# A nanobody against a stress-response A/B barrel protein

The binder covers a surface made of a helix, the loop after it and a short strand, flanked by loops from earlier in the chain. The target is a stress-response A/B barrel domain-containing protein from Rhodospirillales, and the binder is a 123-residue nanobody.

Target sequence: MAKINHVVLFGWTAEATEHQKQACAEALAGLKAIIPGLLAYSGGDQNSPEAPGQGIDFGFVMTFTDAAARDAYLPHPDHQRVIREFIAPILRQVQVFDYALTD

Starting binder: QVQLVETGGGLVQAGGSLRLSCVASGGTGTPENLGWFRQAPGKERDFVAGIFSALPGTYYQDSVKGRFTISRDNAKNTVYLQMNSLKPEDTAVYYCKAGVKRPGSSSRLYEVWGRGTLVTVSS

Computed backbone of the complex, before any changes:
């Protein structure tokens, strides 16, 4: 079964504080210790010189053992809690791109 | 220019219900990433409920979960907030927010806010 990268890109609201953004980043990173089959997490602030005008402020990549692990993550209570408490309150824009890894 | 107009606010007794509507006009396409926020006296504007294009389902602040329901009608470009079992602490000005794209623009969404509608819940 191929590993899956789950790539998510966020734009934050203008009202989002640095504290809210930091708490969100930490909550997302913390999911690695909780979510079954989540092998790796990498996230950070937008810093590309090619990004002006795209409205993307933060992004992450999660690597899952397989598609079944990714599918179980989507409705997982702890994932939904992070969305509800940390993401939705500051969310302006979100884009998702998932792909399977080849060896 | 896209405009958002909220209606449905008013005075209601604790335990009562109100339905807020937010109508989007003046733009092309469907507004995205819809939300309701509220600002109580002396407080910052707070998230209440949201629908997000890339996320399944609907999202709520914990204090309103189970009592409030956000929904949308794309044919009418309208977002609703059904507020049941209202409490005095729900008293606030309620704002609708949407993400919109400029005509011929990039993928960036710009935030548009309504003017707000006052909800007062008396004890």
């Amino acid at each position: 079964m191929a590993k899956i990268n789950h790539v998510v890109l966020f734009g934050w609201t203008a009202e989002a504080t640095e504290h809210q953004k930091q708490a969100c980043a930490e909550a997302l990173a913390g999911l690695k210790a909780i979510i079954p089959g989540l092998l790796a997490y990498s996230g950070g602030d937008q810093n590309s010189p090619e990004a002006p005008g795209q409205g993307i402020d933060f992004g992450f990549v999660m690597t899952f053992t397989d598609a079944a692990a990714r599918d179980a993550y989507l409705p997982h209570p702890d994932h939904q809690r992070v969305i509800r408490e940390f993401i939705a309150p500051i969310l302006r824009q979100v884009q998702v791109f998932d792909y399977a890894l080849t060896d | 220019q896209v405009q958002l107009v909220e209606t449905g606010g008013g005075l209601v007794q604790a335990g009562g219900s109100l339905r807020l509507s937010c109508v989007a006009s003046g733009g092309t396409g469907t507004p995205e990433n819809l939300g309701w926020f509220r600002q109580a006296p002396g407080k910052e504007r707070d998230f209440v409920a949201g629908i997000f294009s890339a996320l399944p389902g609907t999202y709520y602040q914990d204090s309103v979960k189970g009592r409030f329901t956000i929904s949308r009608d794309n044919a009418k470009n309208t977002v609703y907030l059904q507020m049941n079992s209202l409490k005095p602490e729900d008293t606030a000005v309620y704002y609708c927010k949407a993400g919109v794209k400029r005509p011929g623009s990039s993928s960036r969404l710009y935030e548009v806010w309504g003017r707000g509608t006052l909800v007062t819940v008396s004890s």

All structures and binding effects here are model predictions, and experiments might show otherwise. Numbering runs sequentially along each chain and follows no antibody scheme. Each design changes the template, meaning the best binder so far, and changes carry forward only where stated.

## CDR2 and CDR3 along the target's helix and strand

The first design, F52→A, removes a CDR2 ring that rests against target A88 and L91. Predicted affinity falls. The variant cannot be placed reliably, but a methyl group probably covers too little of this nonpolar patch.

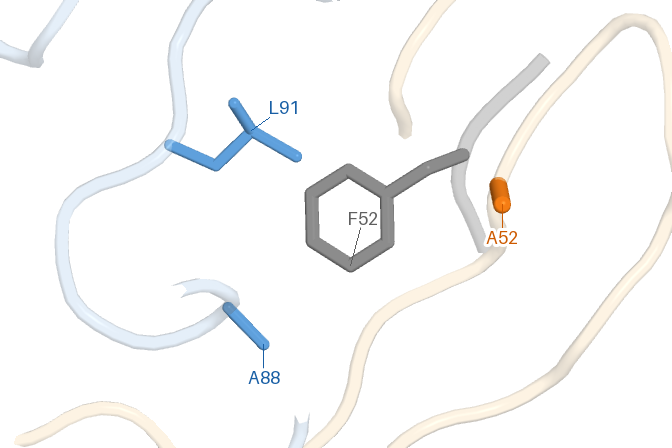
F52→A laid onto the template's pose near target A88 and L91, with the old side chain gray, the new one orange and target residues blue. Throughout, dashed lines are the polar contacts of just the one model drawn; only those that persist from model to model count as bonds in the text.

Y59→F removes the hydroxyl from a CDR2 ring lying against target I83 and A88, while S107→R enlarges a CDR3 residue whose backbone hydrogen-bonds to target Q93. Computed binding is weaker. No dependable pose emerges, and either the lost hydroxyl or the added bulk and charge could be responsible.

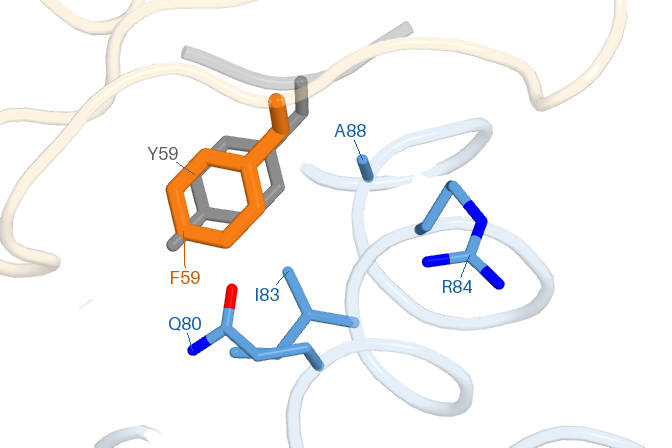
Y59→F beside target Q80, I83, R84 and A88.

In CDR3, S106→Y comes with E111→D. S106 only grazes target G53, whereas E111 contacts target T13 and R92 and hydrogen-bonds to the backbone of target A14. This design is predicted to bind less tightly than the template. Its placement is uncertain; aspartate may fall short of that backbone, or tyrosine may fit poorly.

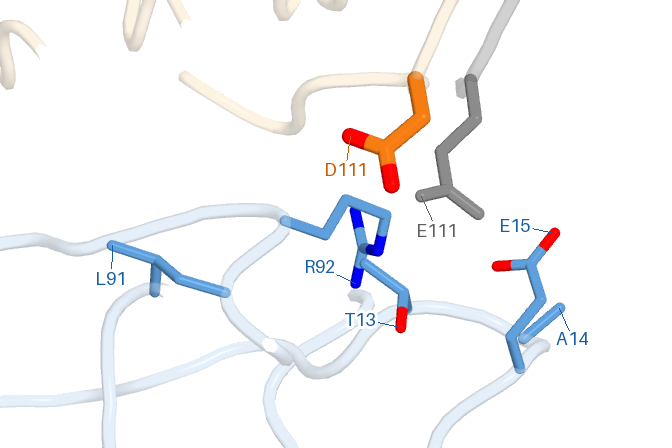
E111→D among target T13, A14, E15 and R92.

L55→Q makes a CDR2 residue polar at the fringe of target I83, L91 and V94, and S107→G strips the side chain from the backbone partner of target Q93. Together they impair modelled binding. No pose is convincing, though a polar amide in nonpolar surroundings and a looser CDR3 are both plausible costs.

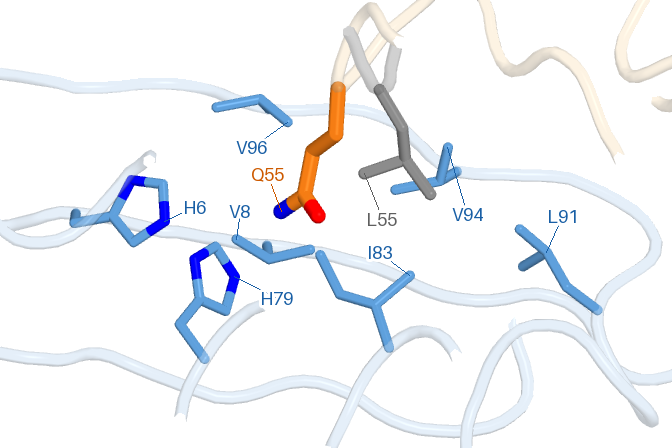
L55→Q facing target I83, L91, V94 and their neighbours.

S107→G is next paired with R108→Y. Beside the backbone bond from S107 to target Q93, R108 lies against target G55 and near the like charge of target R92. The pair is expected to hurt binding. With the geometry unresolved and glycine never tried alone, the loss cannot be assigned to either change.

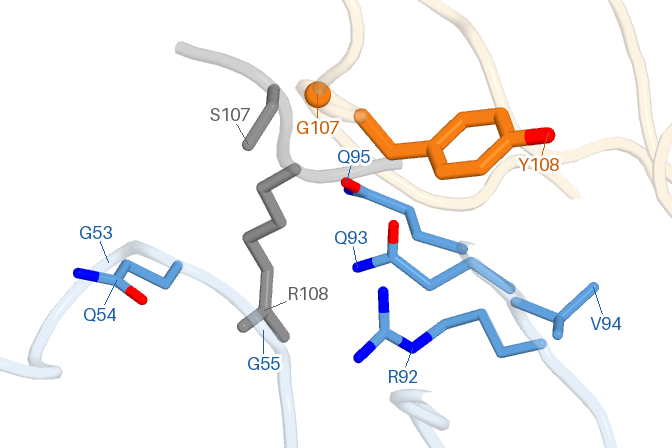
R108→Y and S107→G near target G55, R92 and Q93.

F52→M and A54→P alter two CDR2 contacts, the first with target A88 and L91 and the second with target V94. The predicted stability of the complex is about unchanged, and the template stays. Both new residues keep those partners, suggesting that a long, flexible methionine can stand in for the ring here.

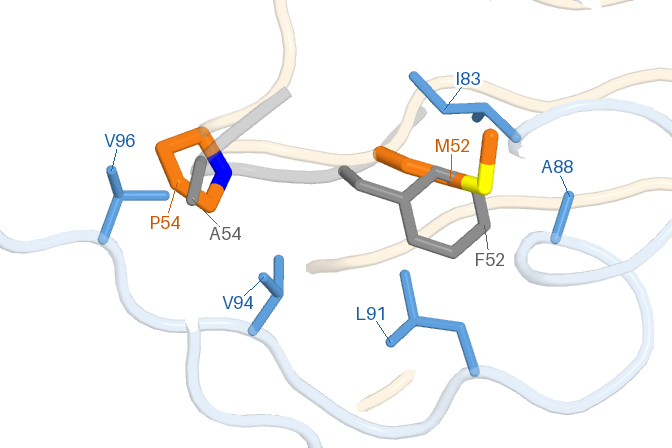
F52→M and A54→P beside target A88, L91 and V94.

A54→G removes the methyl that meets target V94, and S107→N puts an amide on the residue bonded through its backbone to target Q93. Predicted affinity rises, and both changes enter the template. G54 now only brushes target V94 and N107 keeps the same bond, so the contacts do not explain the gain.

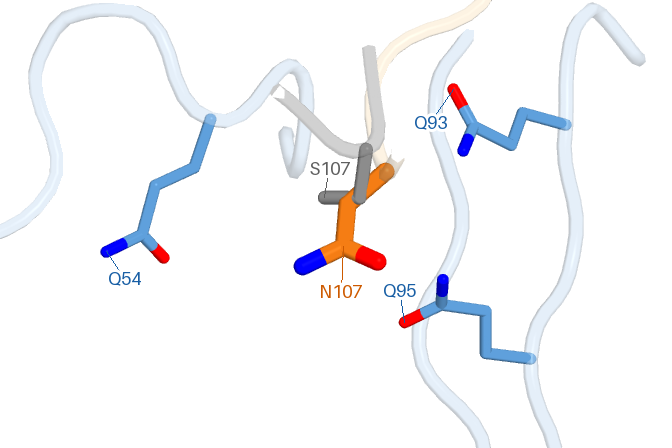
S107→N beside target Q54, Q93 and Q95.

## Around target R92

T58→P in CDR2 and G99→S in CDR3 change residues with no consistent target contact. Computed binding is tighter, and both carry forward. S99 lies against target R92 and hydrogen-bonds to its backbone. Elsewhere, binder K97 gains a salt bridge to target E15, N107 meets target Q54, and R108 meets target R92. Binder L55 loses contact with target I83 and L91, as does Y59 with target A88. The new hydrogen bond is a plausible contributor, but proline may also help by stiffening CDR2.

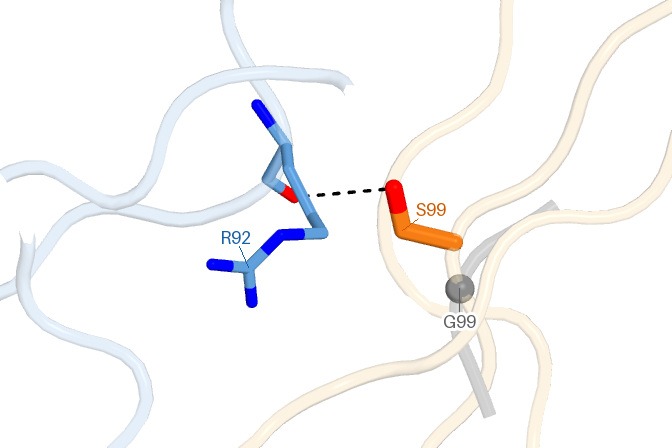
G99→S beside target R92.

R108→E reverses the charge of a residue touching target G55 and the positively charged target R92. The variant is predicted to bind less tightly than the template. E108 makes only glancing contacts, and binder N107 loses target Q54. Arginine's fit along this surface seems to be worth more than the charge attraction glutamate could offer.

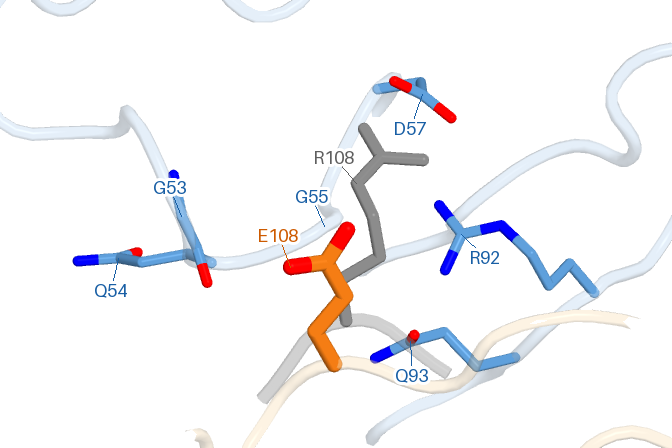
R108→E near target Q54, G55, D57 and R92.

## The nonpolar patch and the adjoining strand

L55→F enlarges a residue touching target V94, while E111→S shortens the one reaching target T13, A14 and R92. The modelled complex is strongly destabilized. F55 contacts target F10, I83, L91 and V94, but S111 loses the bond to target A14. Binder K97 trades its salt bridge for a bond to the backbone of target L91, and N107 and R108 lose contacts too. The wider nonpolar contact apparently cannot offset the disturbance to CDR3, which either change might cause.

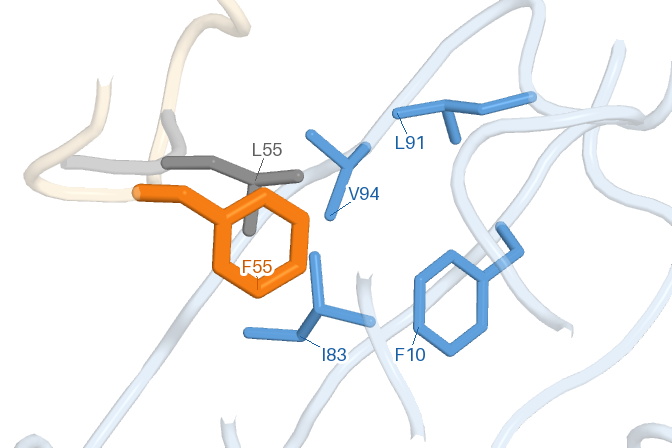
L55→F among target F10, I83, L91 and V94.

S53→M lengthens a residue that skims target V94. With it, Y59→H replaces a ring that in this template hydrogen-bonds to target Q80 and leans on target I83 and R84. Predicted affinity falls sharply. M53 gains nothing and H59 keeps only target I83, so reduced contact with the helix is a likely cause.

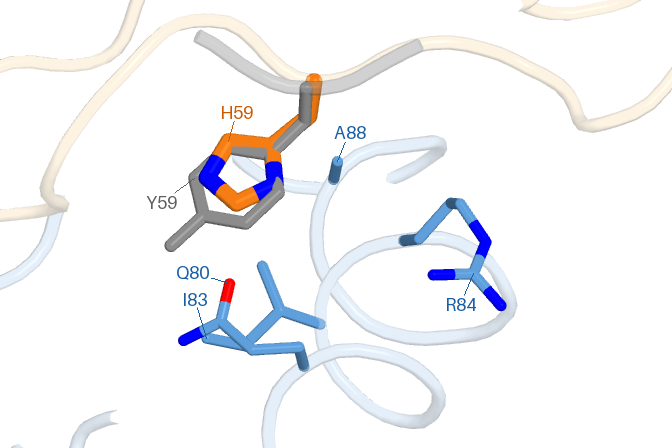
Y59→H beside target Q80, I83, R84 and A88.

N107→R and R108→M change neighbours that contact target Q54 and Q93, and target G55 and R92, respectively. Computed binding is much weaker. Both new residues make only marginal contact, and binder L109 loses its backbone bond to target Q93. This stretch of CDR3 appears to lift away from the strand.

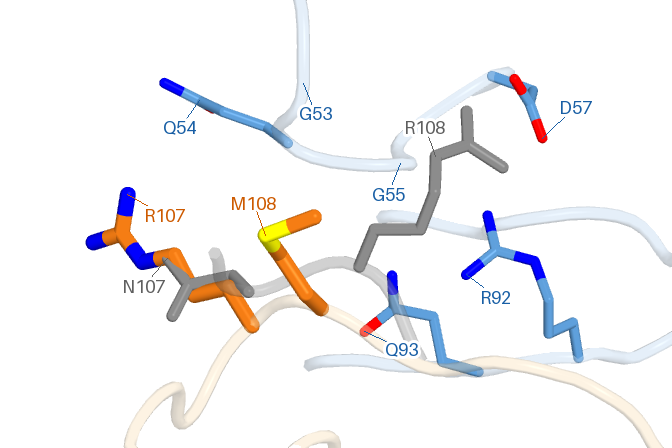
N107→R and R108→M near target Q54, G55, R92 and Q93.

L55→V alone shortens the side chain resting on target V94. This design is predicted to bind far less tightly than the template. It has no trustworthy pose, but since valine is also nonpolar, leucine's reach or shape probably matters.

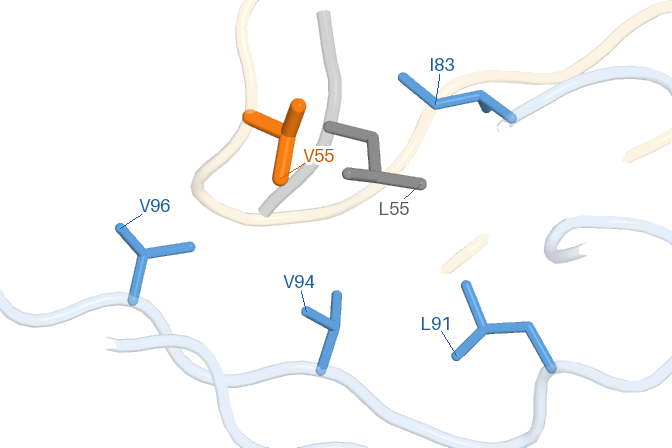
L55→V near target I83, L91, V94 and V96.

S99→D replaces the serine bonded to the backbone of target R92, and L109→P alters a residue whose backbone bonds to target R92 and Q93. Together they severely impair predicted binding. The arrangement is unresolved, but proline lacks a backbone NH and aspartate lacks serine's hydroxyl, so either could break hydrogen bonding to the strand.

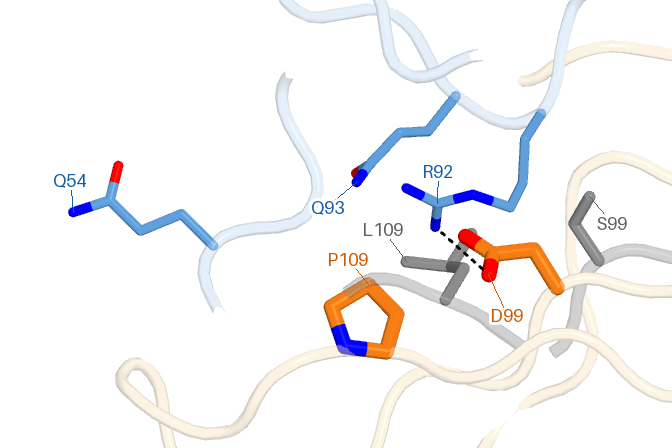
L109→P and S99→D near target Q54, R92 and Q93.

F52→I and N107→T introduce β-branched side chains where the template meets target A88 and L91, and target Q54 and Q93. The pair is expected to hurt binding greatly. No clear pose results; branching close to the backbone could be awkward at either site.

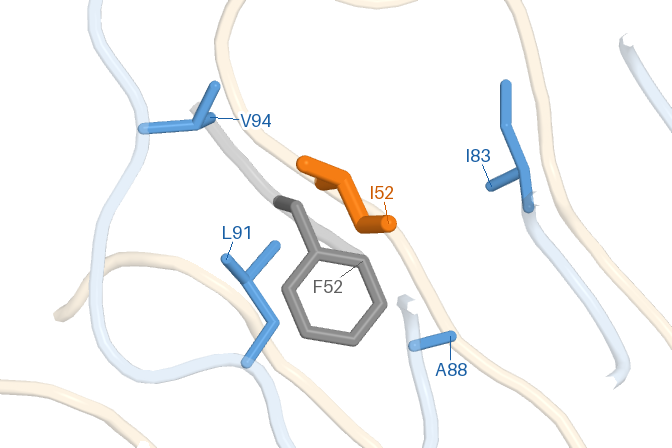
F52→I near target I83, A88, L91 and V94.

F52→L reduces the residue over target A88 and L91, and L55→G removes the side chain against target V94. The complex is predicted to be much less stable. The binder finds no settled position, possibly because CDR2 offers too little nonpolar surface.

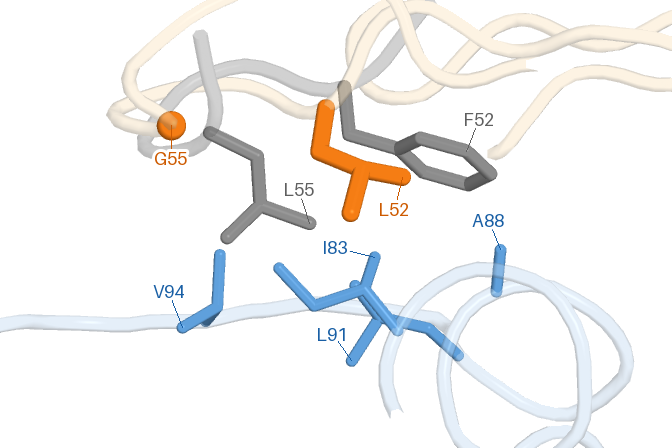
F52→L and L55→G near target I83, A88, L91 and V94.

## CDR1 and the contact loops around it

L34→M changes a CDR1 residue with no lasting target contact. Predicted affinity rises, and M34 joins the template. It makes no steady contact either, but binder L55 regains target L91. The effect is probably indirect, perhaps through internal packing that adjusts the loops.

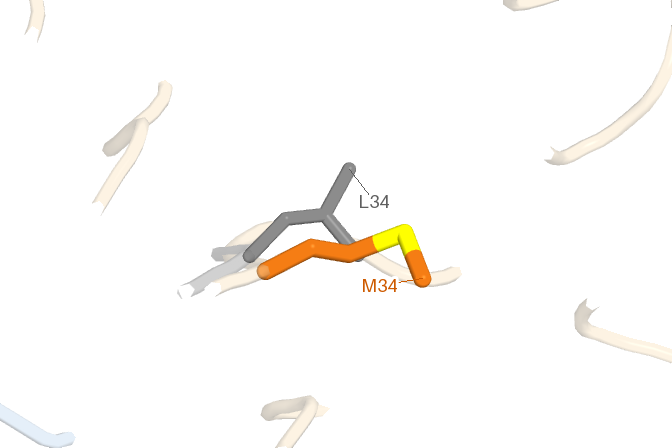
L34→M, with no target residue close enough to be drawn.

L55→E places a charge against target L91 and V94, while Y59→H replaces the ring contacting target Q80, I83, R84 and A88. Computed binding is far weaker. No reliable structure is available, but burying a carboxylate and shrinking the ring could both be costly.

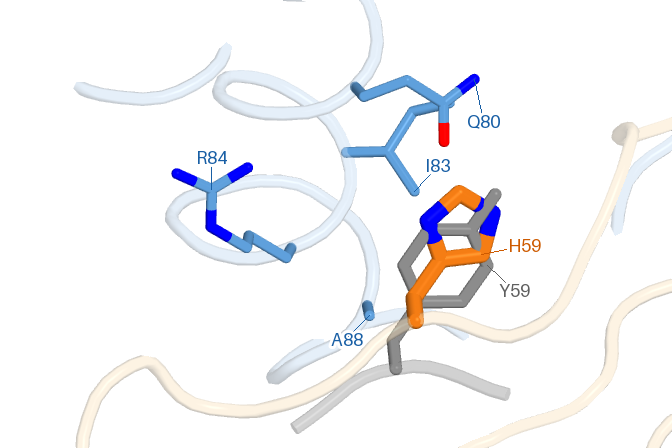
Y59→H near target Q80, I83, R84 and A88.

R108→E is tried on the M34 template, where the arginine still touches target G55 and R92. The variant is predicted to bind less tightly. E108 scarcely reaches target G53 and Q93, while binder L109 gains side-by-side contact with target R92 and S99 loses it. Again no salt bridge appears, which suggests that the reversal gives up contact for little return.

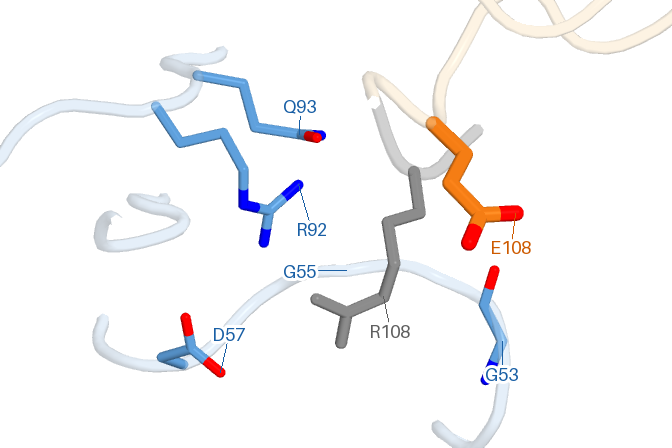
R108→E near target G53, G55, D57, R92 and Q93.

## The whole interface

The best design carries L34→M, A54→G, T58→P, G99→S and S107→N. It is predicted to bind far better than the starting nanobody, with moderate confidence in the modelled interface.

Final binder: QVQLVETGGGLVQAGGSLRLSCVASGGTGTPENMGWFRQAPGKERDFVAGIFSGLPGPYYQDSVKGRFTISRDNAKNTVYLQMNSLKPEDTAVYYCKASVKRPGSSNRLYEVWGRGTLVTVSS

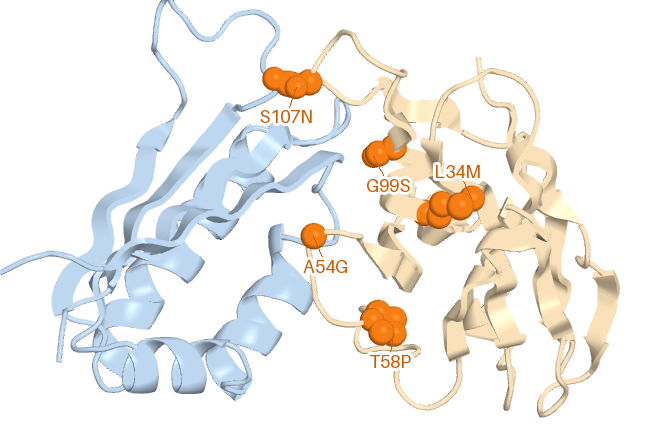
The final complex, with the target pale blue, the binder pale orange and side chains that differ from the start as orange spheres.

The predictions favor well-fitted nonpolar cover for target I83, A88, P89, L91 and V94, supplied by binder F47, F52, L55 and Y59. Position 52 suits phenylalanine, with methionine tolerated alongside P54. Position 55 suits leucine: every design replacing it fares worse, although only valine is tried alone. Tyrosine at 59 also offers a hydrogen bond to target Q80.

Along target R92 and Q93, the predictions favor hydrogen bonds from binder N33 and S99 and from the backbones of N107 and L109. Long charged side chains line this region, with binder R108 against target G55 and R92, E111 reaching the backbone of target A14, and K97 pairing with target E15. Binder M34 helps without steady contact, while G54 with N107, and P58 with S99, are supported only as pairs.

The predictions argue against shrinking the side chains at binder positions 52 and 55 and, on evidence from paired changes, against histidine at 59, proline at 109 or a shorter residue at 111. They also discourage reversing the charge of binder R108 merely because a like charge sits nearby.